Substitutions in an antibody Fv against a Paenibacillus redoxin domain-containing protein

Target sequence: MKNVENGQKIGELIPDKSYITQHNTTLNLRAIRKRKVLFFISLHCVRCIDLLPEIKKVREPNTEILLFSSADQEDLQELDHFFQQKISIVSLSREQAKLDFQVYDYPFCVVADTSHCIYSKGAAYNAVDVMELIHHRGGSKFLKMFGKRI

Starting Fv: VH: QVQLQQSGPGLVKPSQTLSLTCGISGDSDEDTVYLDNWLRQSPSRGLEWLGRTIILEVFFNDYAVSMKSRITINPDTSRNQFSLQLNSVTPEDTAVYYCARLESRRTSSGQSKSQVWGRGTLVTVSS VL: QSVLTQPPSASGTPGQRVTISCSGSSSNIGGFDVNWYQQVPGKPPKLLIYYDDSRPSGVSDRFSGSKSGTSASLAISGLQSEDEADYYCEAGDGDDLSTVFGGGTKLTVL

This is the structural model for those sequences.
């Protein structure tokens, strides 16, 4: 009844769609010629709120960070201020996240290359998780006990 | 150790504004995310979340949709407190009102959380 | 009417394991973290479990949480008389744009 895989499959392309940013400008995801790190969050989700300062820590060359949230316009302006106007923020309803990205569970992170191909995805709860997703293809789970990877 | 001190009137007339204040005692930390919540509890509706202020360098208010037209939560960092205003109250707003602070402290391995609640304030809405 | 459904009561004897269920939907438990609270009569609620299965400092490891699909469970092992209380589940809800609670479960220690 459940166990729906979260997010589009590895190897799929991100949507060929345009979105409206927090500044009421048009953002076409496939016009971005950098690695794309897409975060899916909700301000009704405490774990998502806890992730926001961790997203702010992410530093990676040739990388565009995008935040998708169901927040209203007032909250988008506060998020924009928190991120010091350095990332694109898109209002995206839960229904649109399901339709466009097949995201059901929050928080979630999707990583696509310069050719828009999704090469990594997963739940991310801190900056370390995010960096592992960016640098580790296939989304392997990392066990910290004994330094072992799965 | 954080403690919360609630204050405000216990009786409010219908159509007026319910106002409550929650004082925060204890140290704060810039690396911690704070969620300052208001909730209420009644026999008929049980425990209800009304809204919160999310504090991470700036603040965000997040209100229950059912309350959004009537509610305001105001942080006041200079007095180390936060307040609730609920407009146009009716007898259905009679409840014990709680403030609660959830702290999310970042650690090298994840997040550590703690939460404290105020003792509650019975607010009766009656003419 | 609570958005999350809990049994109204549960019971056990000292030393036993008791499980309290919480049923929701894809808009809440199915997509967001579940938290659990204990409320002793006359006192405010106290956080027992956050992020589905994590414990705050100072909460006994006799309390554990789990989630599967749109349902969550709180388990109390080694039941003690001081565990007699009301227990509430809570989750974010993406359709109601809110935080929602269960109706509570009164645990009696026999």
């Amino acid at each position: 009844m459940k166990n729906v895989e979260n997010g589009q499959k590895i190897g799929e392309l991100i949507p060929d769609k345009s979105y409206i940013t927090q500044h009421n400008t048009t953002l076409n995801l496939r016009a971005i010629r950098k690695r794309k790190v897409l975060f899916f969050i909700s301000l009704h989700c405490v774990r998502c709120i806890d992730l926001l300062p961790e997203i702010k820590k992410v530093r990676e060359p040739n990388t565009e960070i995008l935040l998708f949230s169901s927040a209203d316009q007032e909250d988008l302006q506060e998020l924009d201020h928190f991120f010091q106007q350095k990332i694109s923020i898109v209002s995206l309803s839960r229904e649109q996240a399901k339709l466009d990205f097949q995201v059901y569970d929050y928080p979630f992170c999707v990583v696509a290359d310069t050719s828009h191909c999704i090469y990594s995805k997963g739940a991310a709860y801190n900056a370390v998780d995010v960096m592992e997703l960016i640098h580790h293809r296939g989304g392997s789970k990392f066990l910290k006990m004994f330094g072992k990877r799965i | 150790q954080v403690q919360l001190q609630q204050s405000g009137p216990g009786l409010v007339k219908p159509s007026q504004t319910l106002s409550l204040t929650c004082g925060i005692s204890g140290d704060s930390d810039e690396d911690t995310v704070y969620l300052d919540n208001w909730l209420r509890q009644s026999p008929s509706r049980g425990l209800e979340w009304l809204g919160r202020t999310i504090i991470l360098e700036v603040f965000f208010n997040d209100y229950a949709v059912s309350m959004k037209s009537r509610i305001t939560i105001n942080p006041d960092t200079s007095r180390n407190q936060f307040s609730l205003q609920l407009n146009s109250v009716t007898p259905e707003d009679t409840a014990v009102y709680y403030c609660a602070r959830l702290e999310s402290r970042r650690t090298s391995s994840g997040q550590s959380k703690s939460q404290v609640w105020g003792r509650g304030t019975l607010v009766t809405v009656s003419s | 009417q609570s958005v999350l459904t809990q049994p109204p009561s549960a019971s056990g004897t000292p030393g036993q394991r008791v499980t309290i269920s919480c049923s929701g939907s894809s808009s809440n438990i199915g997509g967001f973290d579940v938290n659990w609270y204990q409320q002793v009569p006359g006192k405010p609620p106290k956080l027992l479990i956050y992020y589905d299965d994590s414990r705050p400092s100072g909460v006994s490891d006799r309390f554990s949480g789990s989630k599967s699909g749109t349902s969550a469970s709180l388990a109390i092992s080694g039941l003690q008389s001081e565990d007699e209380a009301d227990y509430y589940c809570e989750a974010g809800d993406g359709d109601d744009l809110s935080t929602v609670f269960g109706g509570g479960t009164k645990l009696t220690v026999l």

The site centred on the target helix carrying Val46, Arg47, Ile49, Asp50 and Pro53, and the loop before it, Ser42 to Cys45. The heavy chain lay along this helix and reached a second one bearing Glu78 to Phe82, while the light chain met the loop, Arg47, Arg94 and Tyr106. Binder residues are labelled heavy or light, and all others belong to the target. Numbering is sequential along each chain and follows no antibody scheme. All structures and binding effects here are computed estimates that only experiment could confirm.

Each round was built on the baseline, meaning the best design up to that point.

1. Taken as a set, heavy L35W+G110Q + light L97Y was predicted to bind far less tightly than the starting design. Heavy Trp35 covered Val46 and Ile49 as leucine had, heavy Gln110 made no lasting contact, and light Tyr97 added a backbone hydrogen bond to His44. However, light CDR1 lost its backbone hydrogen bonds to Arg94 and Tyr106. The larger rings may have shifted the Fv, though no one substitution could be blamed.

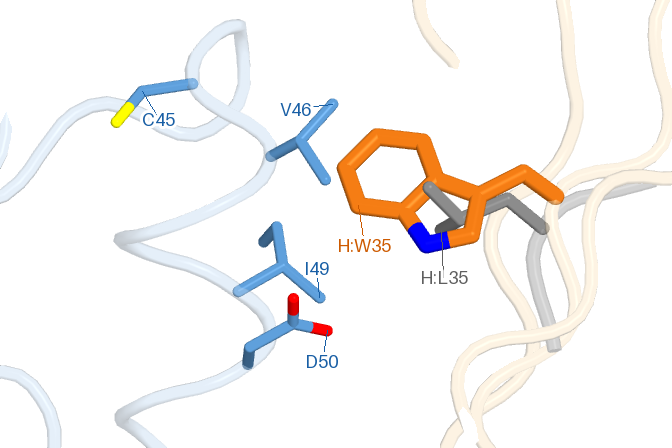
Heavy L35W beside Cys45, Val46, Ile49 and Asp50, with the old side chain gray, the new one orange and target residues blue. Here and below, any dashes link polar atoms that lie close in one sampled model; the text counts only contacts that most of the models share.

2. The predicted effect of heavy E57Y + light G31H was weaker binding. Heavy Glu57 had paired with Lys56 and rested against Phe82; the uncharged tyrosine did neither. Light His31 reached Tyr104 and hydrogen bonded to Asp105, but gave up the glycine's main-chain bond to Tyr106. Nearby, light Phe32 slipped off Ser42 and Tyr106, and light Ser26 let go of Arg94. The new contacts apparently could not repay these losses.

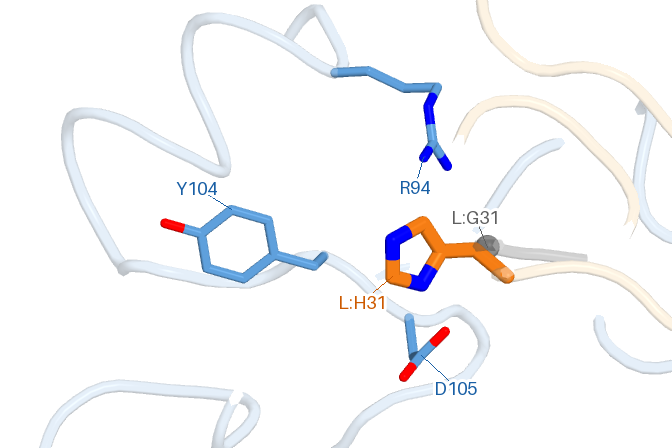
Light G31H with Arg94, Tyr104 and Asp105.

3. All told, heavy I54V+S104Y + light F32N was expected to bind much more weakly. Heavy Val54 kept the contact with Ile49, and heavy Tyr104 leaned on Asp50, which serine had only grazed. Light Phe32 had nestled among Ser42, Cys45, Arg94 and Tyr106, whereas the small, polar asparagine merely brushed Arg94, and both light CDR1 backbone bonds disappeared. Losing the ring was the most plausible cause.

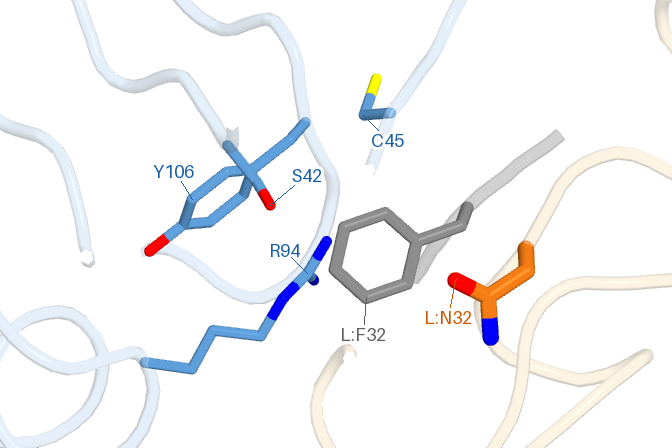
Light F32N with Ser42, Cys45, Arg94 and Tyr106.

4. Taken alone, heavy S109L was modelled as binding about as tightly as the baseline. Neither residue at this CDR3 position held a contact with the target, so the added hydrophobic surface presumably had nothing to bury against. The starting design remained the baseline.

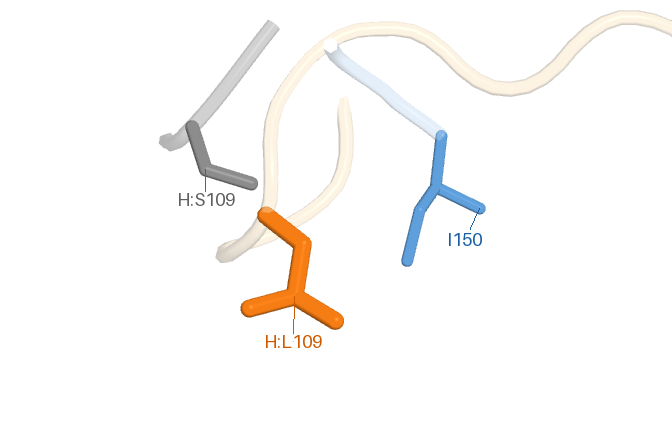
Heavy S109L shown with Ile150.

5. The computed effect of heavy L35R+F60I + light G30A was little change in binding. Heavy Arg35 left the side-chain packing with Val46 for a hydrogen bond to its backbone, stayed against Ile49 and formed a salt bridge with Asp50. Heavy Ile60 kept the phenylalanine's contacts with Glu78 and Leu79 and added Asp75, while light residue 30 still only skimmed Tyr104 and Asp105. The cost of desolvating an arginine may have cancelled the gains, and the set was not kept.

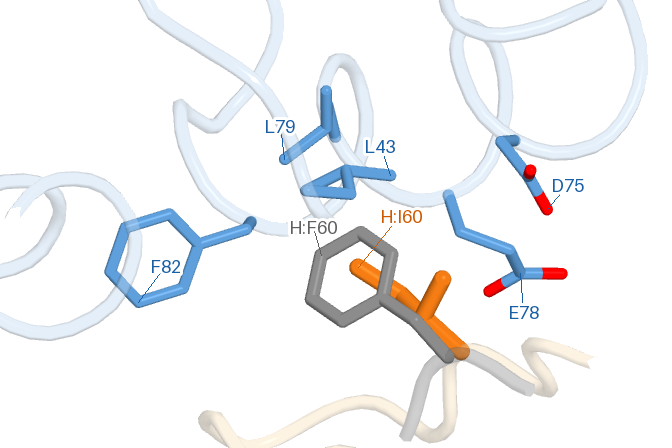
Heavy F60I with Leu43, Asp75, Glu78, Leu79 and Phe82.

6. All told, light G92P was predicted to bind more strongly. The glycine in light CDR3 had scarcely reached His44, but the proline ring sat against both His44 and Cys45. It probably filled a small gap beside the target loop, and its restricted backbone may also have steadied CDR3. This variant became the baseline.

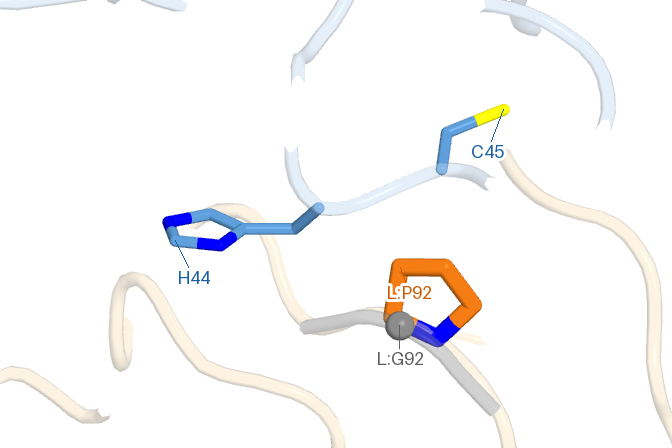
Light G92P with His44 and Cys45.

7. On its own, heavy R106K was expected to bind about as well as the baseline. Arginine and lysine both placed a positive charge near Lys57, so any repulsion there presumably persisted. The arginine was retained.

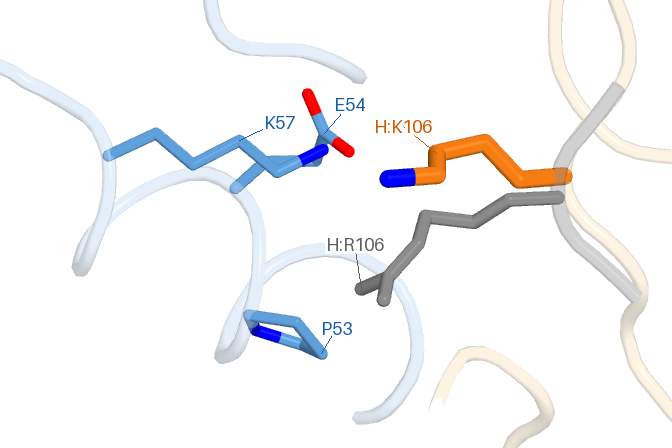
Heavy R106K with Pro53, Glu54 and Lys57.

8. The predicted effect of heavy L35F + light L97E was stronger binding. Heavy Phe35 met the same Val46 and Ile49 as leucine, perhaps covering them more fully without the bulk of tryptophan. Light Glu97 kept the backbone hydrogen bond that leucine made to His44 in this baseline, and also packed against that residue. Light Phe32 lost touch with Arg94. The credit could not be divided, and both substitutions entered the baseline.

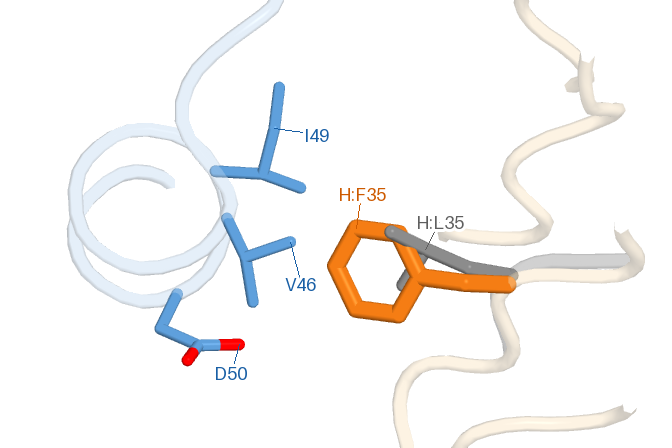
Heavy L35F with Val46, Ile49 and Asp50.

9. All told, heavy L56I was predicted to bind no differently. Isoleucine lay on Leu52, Pro53 and Phe82 just as leucine had, suggesting that this hydrophobic patch accepted either branching pattern. The baseline was unchanged.

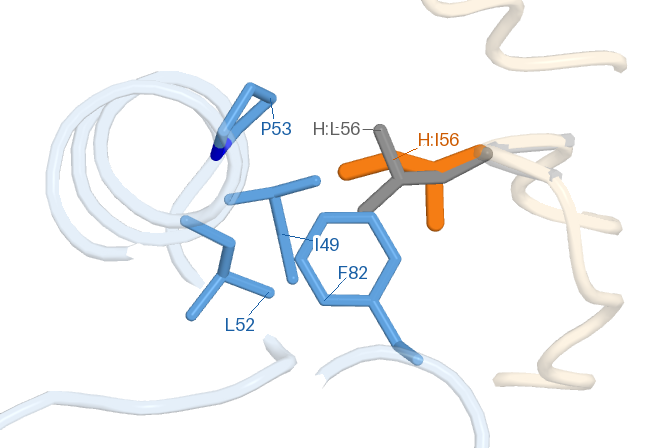
Heavy L56I with Ile49, Leu52, Pro53 and Phe82.

10. Taken together, light S26V+F32V was modelled as binding less tightly than the baseline. Light Val26 touched Met1 in place of the serine's backbone bond to Arg94. Light Val32 lost the ring's hold on Ser42, Cys45 and Tyr106, and light Pro92 came away from Cys45. Read alongside round 3, this suggested that hydrophobicity was not enough at light position 32 if the side chain was too short.

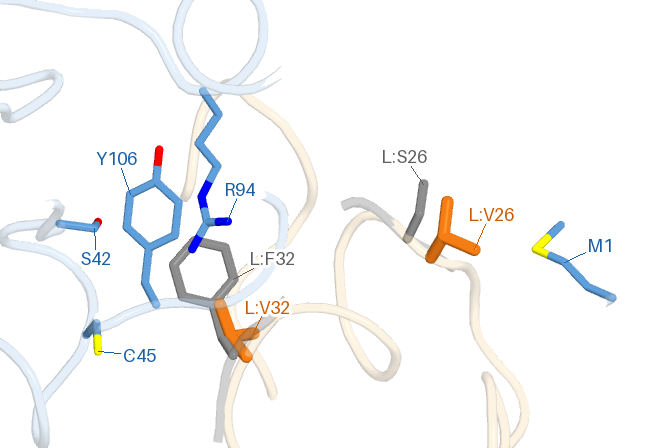
Light F32V and S26V with Met1, Ser42, Cys45, Arg94 and Tyr106.

11. The expected effect of heavy V33S+F60Y + light G31E was a drop in affinity. Light Glu31 kept the main-chain bond to Tyr106, packed on Tyr104 and Tyr106, and formed salt bridges with Arg94 and Lys98. Heavy Tyr60 exchanged Leu79 for Leu43 and Asp75, heavy Ser33 lost the valine's faint contact with Ile49, Asp50 and Pro53, and light Glu97 stopped packing on His44. Exposed salt bridges often contribute little, and here they may have been outweighed by poorer hydrophobic packing.

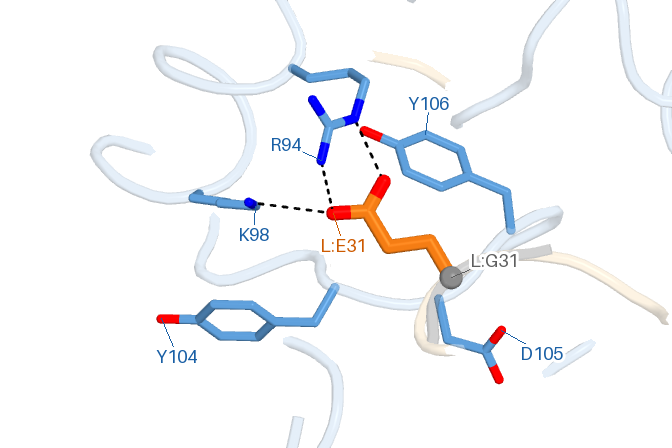
Light G31E with Arg94, Lys98, Tyr104, Asp105 and Tyr106.

12. All told, light F32W was predicted to bind more weakly. Tryptophan kept the phenylalanine's partners, Ser42, Cys45 and Tyr106, and reached Arg94 as well. Its neighbours, however, lost ground: light Asp33 no longer packed on Arg47, nor light Pro92 on Cys45. The indole seemed too large for the space, making this position sensitive to size in both directions.

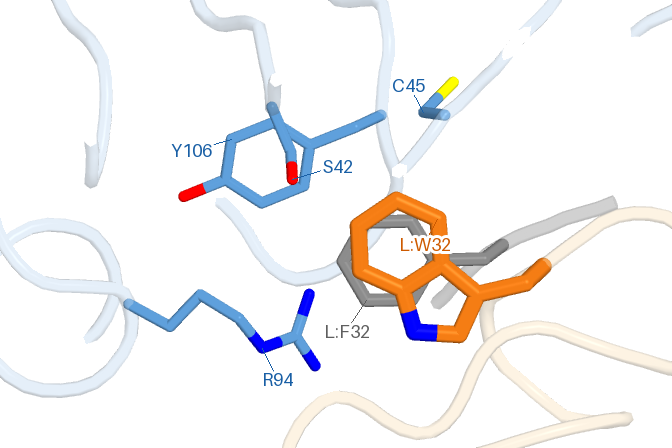
Light F32W with Ser42, Cys45, Arg94 and Tyr106.

13. Taken as a set, heavy E57N+S104A + light Y51V was expected to bind far less tightly than the baseline. Heavy Asn57 lost both the Lys56 salt bridge and the Phe82 contact. Heavy Ser104 and light Tyr51 had each hydrogen bonded to Asp50, and neither replacement had a hydroxyl to do so. Light Val51 stayed on Arg47 and gained a backbone bond to Arg149, apparently poor compensation for so much lost polar pairing.

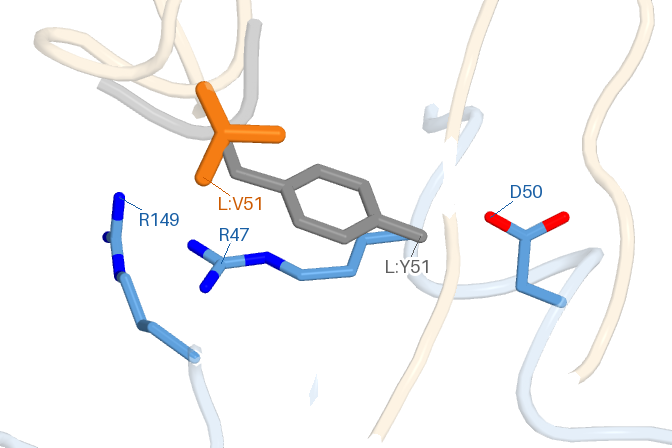
Light Y51V with Arg47, Asp50 and Arg149.

14. The computed effect of light Y51L was weaker binding. Leucine still lay against Arg47 but could not hydrogen bond to Asp50, and the contacts of heavy Arg106 with Pro53 and light Glu97 with His44 also loosened. As a single substitution, this showed that the model preferred the tyrosine, probably because it offered a flat face to the arginine and a hydroxyl to the aspartate.

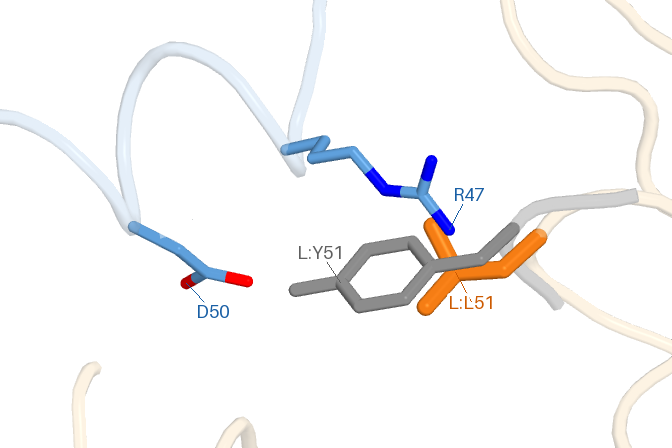
Light Y51L with Arg47 and Asp50.

15. All told, heavy R52N+N61T + light S26K left predicted binding about the same. Heavy Arg52 had only grazed Leu43, His44 and Val46 in this baseline, so asparagine had little to lose by withdrawing. Heavy residue 61 remained marginal to Asp75. Light Lys26 preserved the bond to Arg94, which was made through the backbone and so needed no serine hydroxyl. None was carried forward.

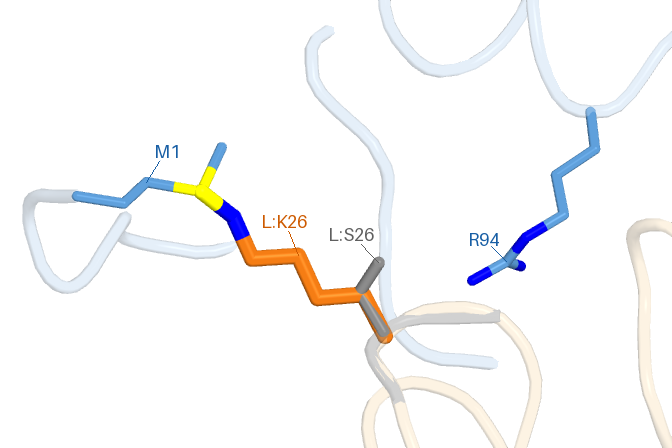
Light S26K with Met1 and Arg94.

16. Taken together, heavy R52N+L56I+V58F was modelled as binding less tightly than the baseline. Heavy Asn52 again stood clear of the target, and heavy Ile56 kept Leu52, Pro53 and Phe82. Heavy Phe58 extended the valine's contact with His81 to Phe82. Since the first two substitutions had appeared in neutral variants, suspicion fell on the bulky ring, although the contacts offered no clear explanation.

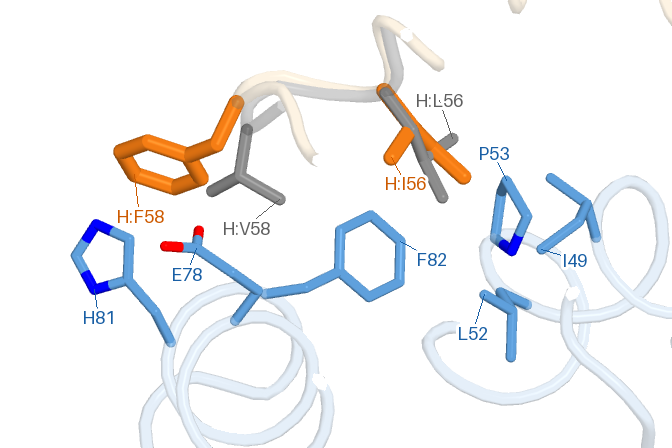
Heavy L56I and V58F with Ile49, Leu52, Pro53, Glu78, His81 and Phe82.

17. The predicted effect of heavy V33I+L56I + light G31A was tighter binding. Heavy Ile33 settled onto Ile49 and Pro53, which valine had hardly reached in this baseline. Heavy Ile56 kept its hydrophobic patch, light Ala31 preserved the main-chain bond to Tyr106, and heavy Arg106 shifted its packing from Pro53 to Glu54. The extra carbon at heavy position 33 was the most plausible source of the gain, though it was never tested alone. All three were kept.

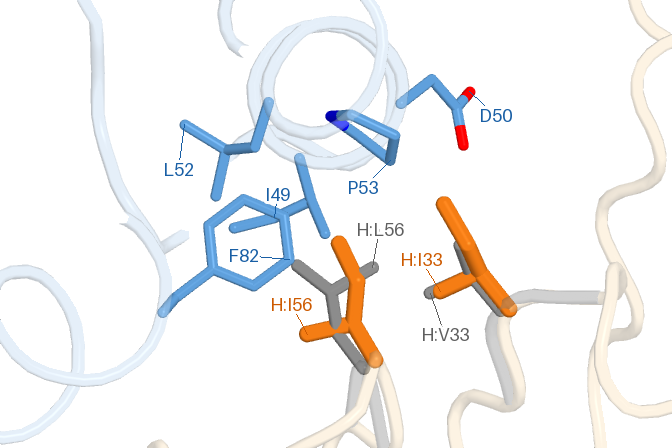
Heavy L56I and V33I with Ile49, Asp50, Leu52, Pro53 and Phe82.

The best design overall came from round 17 and carried heavy V33I+L35F+L56I + light G31A+G92P+L97E. It was predicted to bind far better than the starting design, and its interface was modelled with confidence.

Final Fv: VH: QVQLQQSGPGLVKPSQTLSLTCGISGDSDEDTIYFDNWLRQSPSRGLEWLGRTIIIEVFFNDYAVSMKSRITINPDTSRNQFSLQLNSVTPEDTAVYYCARLESRRTSSGQSKSQVWGRGTLVTVSS VL: QSVLTQPPSASGTPGQRVTISCSGSSSNIGAFDVNWYQQVPGKPPKLLIYYDDSRPSGVSDRFSGSKSGTSASLAISGLQSEDEADYYCEAPDGDDESTVFGGGTKLTVL

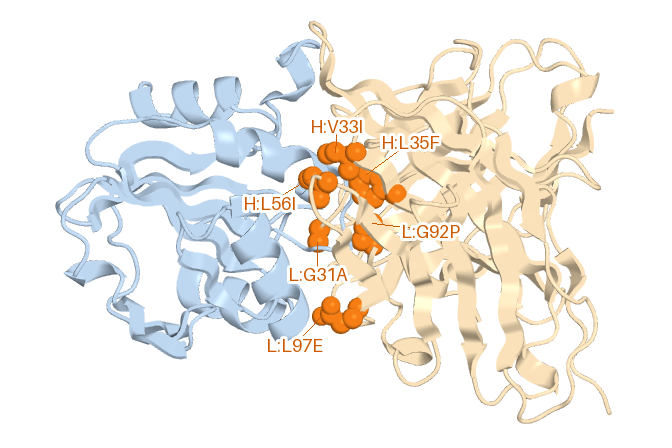
The final complex, with the target pale blue, the binder pale orange and side chains that differ from the start as orange spheres.

The predictions favored closely fitted hydrophobic side chains over Val46, Ile49, Leu52, Pro53 and Phe82: isoleucine at heavy 33, phenylalanine at heavy 35, and leucine or isoleucine at heavy 56. Around the target's Ser42 to Cys45 loop they favored proline at light 92 and phenylalanine at light 32, with glutamate at light 97 supported only in combination. Glycine or alanine at light 31 preserved the main-chain bond to Tyr106.

Around this packing, the favored designs paired the target's charges. Asp50 took hydrogen bonds from light Tyr51 and heavy Ser104 and a salt bridge from heavy Lys113. Lys56 was met by heavy Glu57, Glu54 by heavy Arg106, Arg47 by light Asp33 and Arg94 by light Asp95. Of these, only light Tyr51 was predicted to matter on the evidence of a substitution made alone.

The predictions argued against shrinking or enlarging light Phe32 and against replacing light Tyr51 with an aliphatic residue. Less certainly, they disfavored removing the charge at heavy 57, serine at heavy 33, tryptophan at heavy 35 and phenylalanine at heavy 58. Extra contacts were no guarantee of better predicted binding; the gains came from modest additions that left the existing polar pairs intact.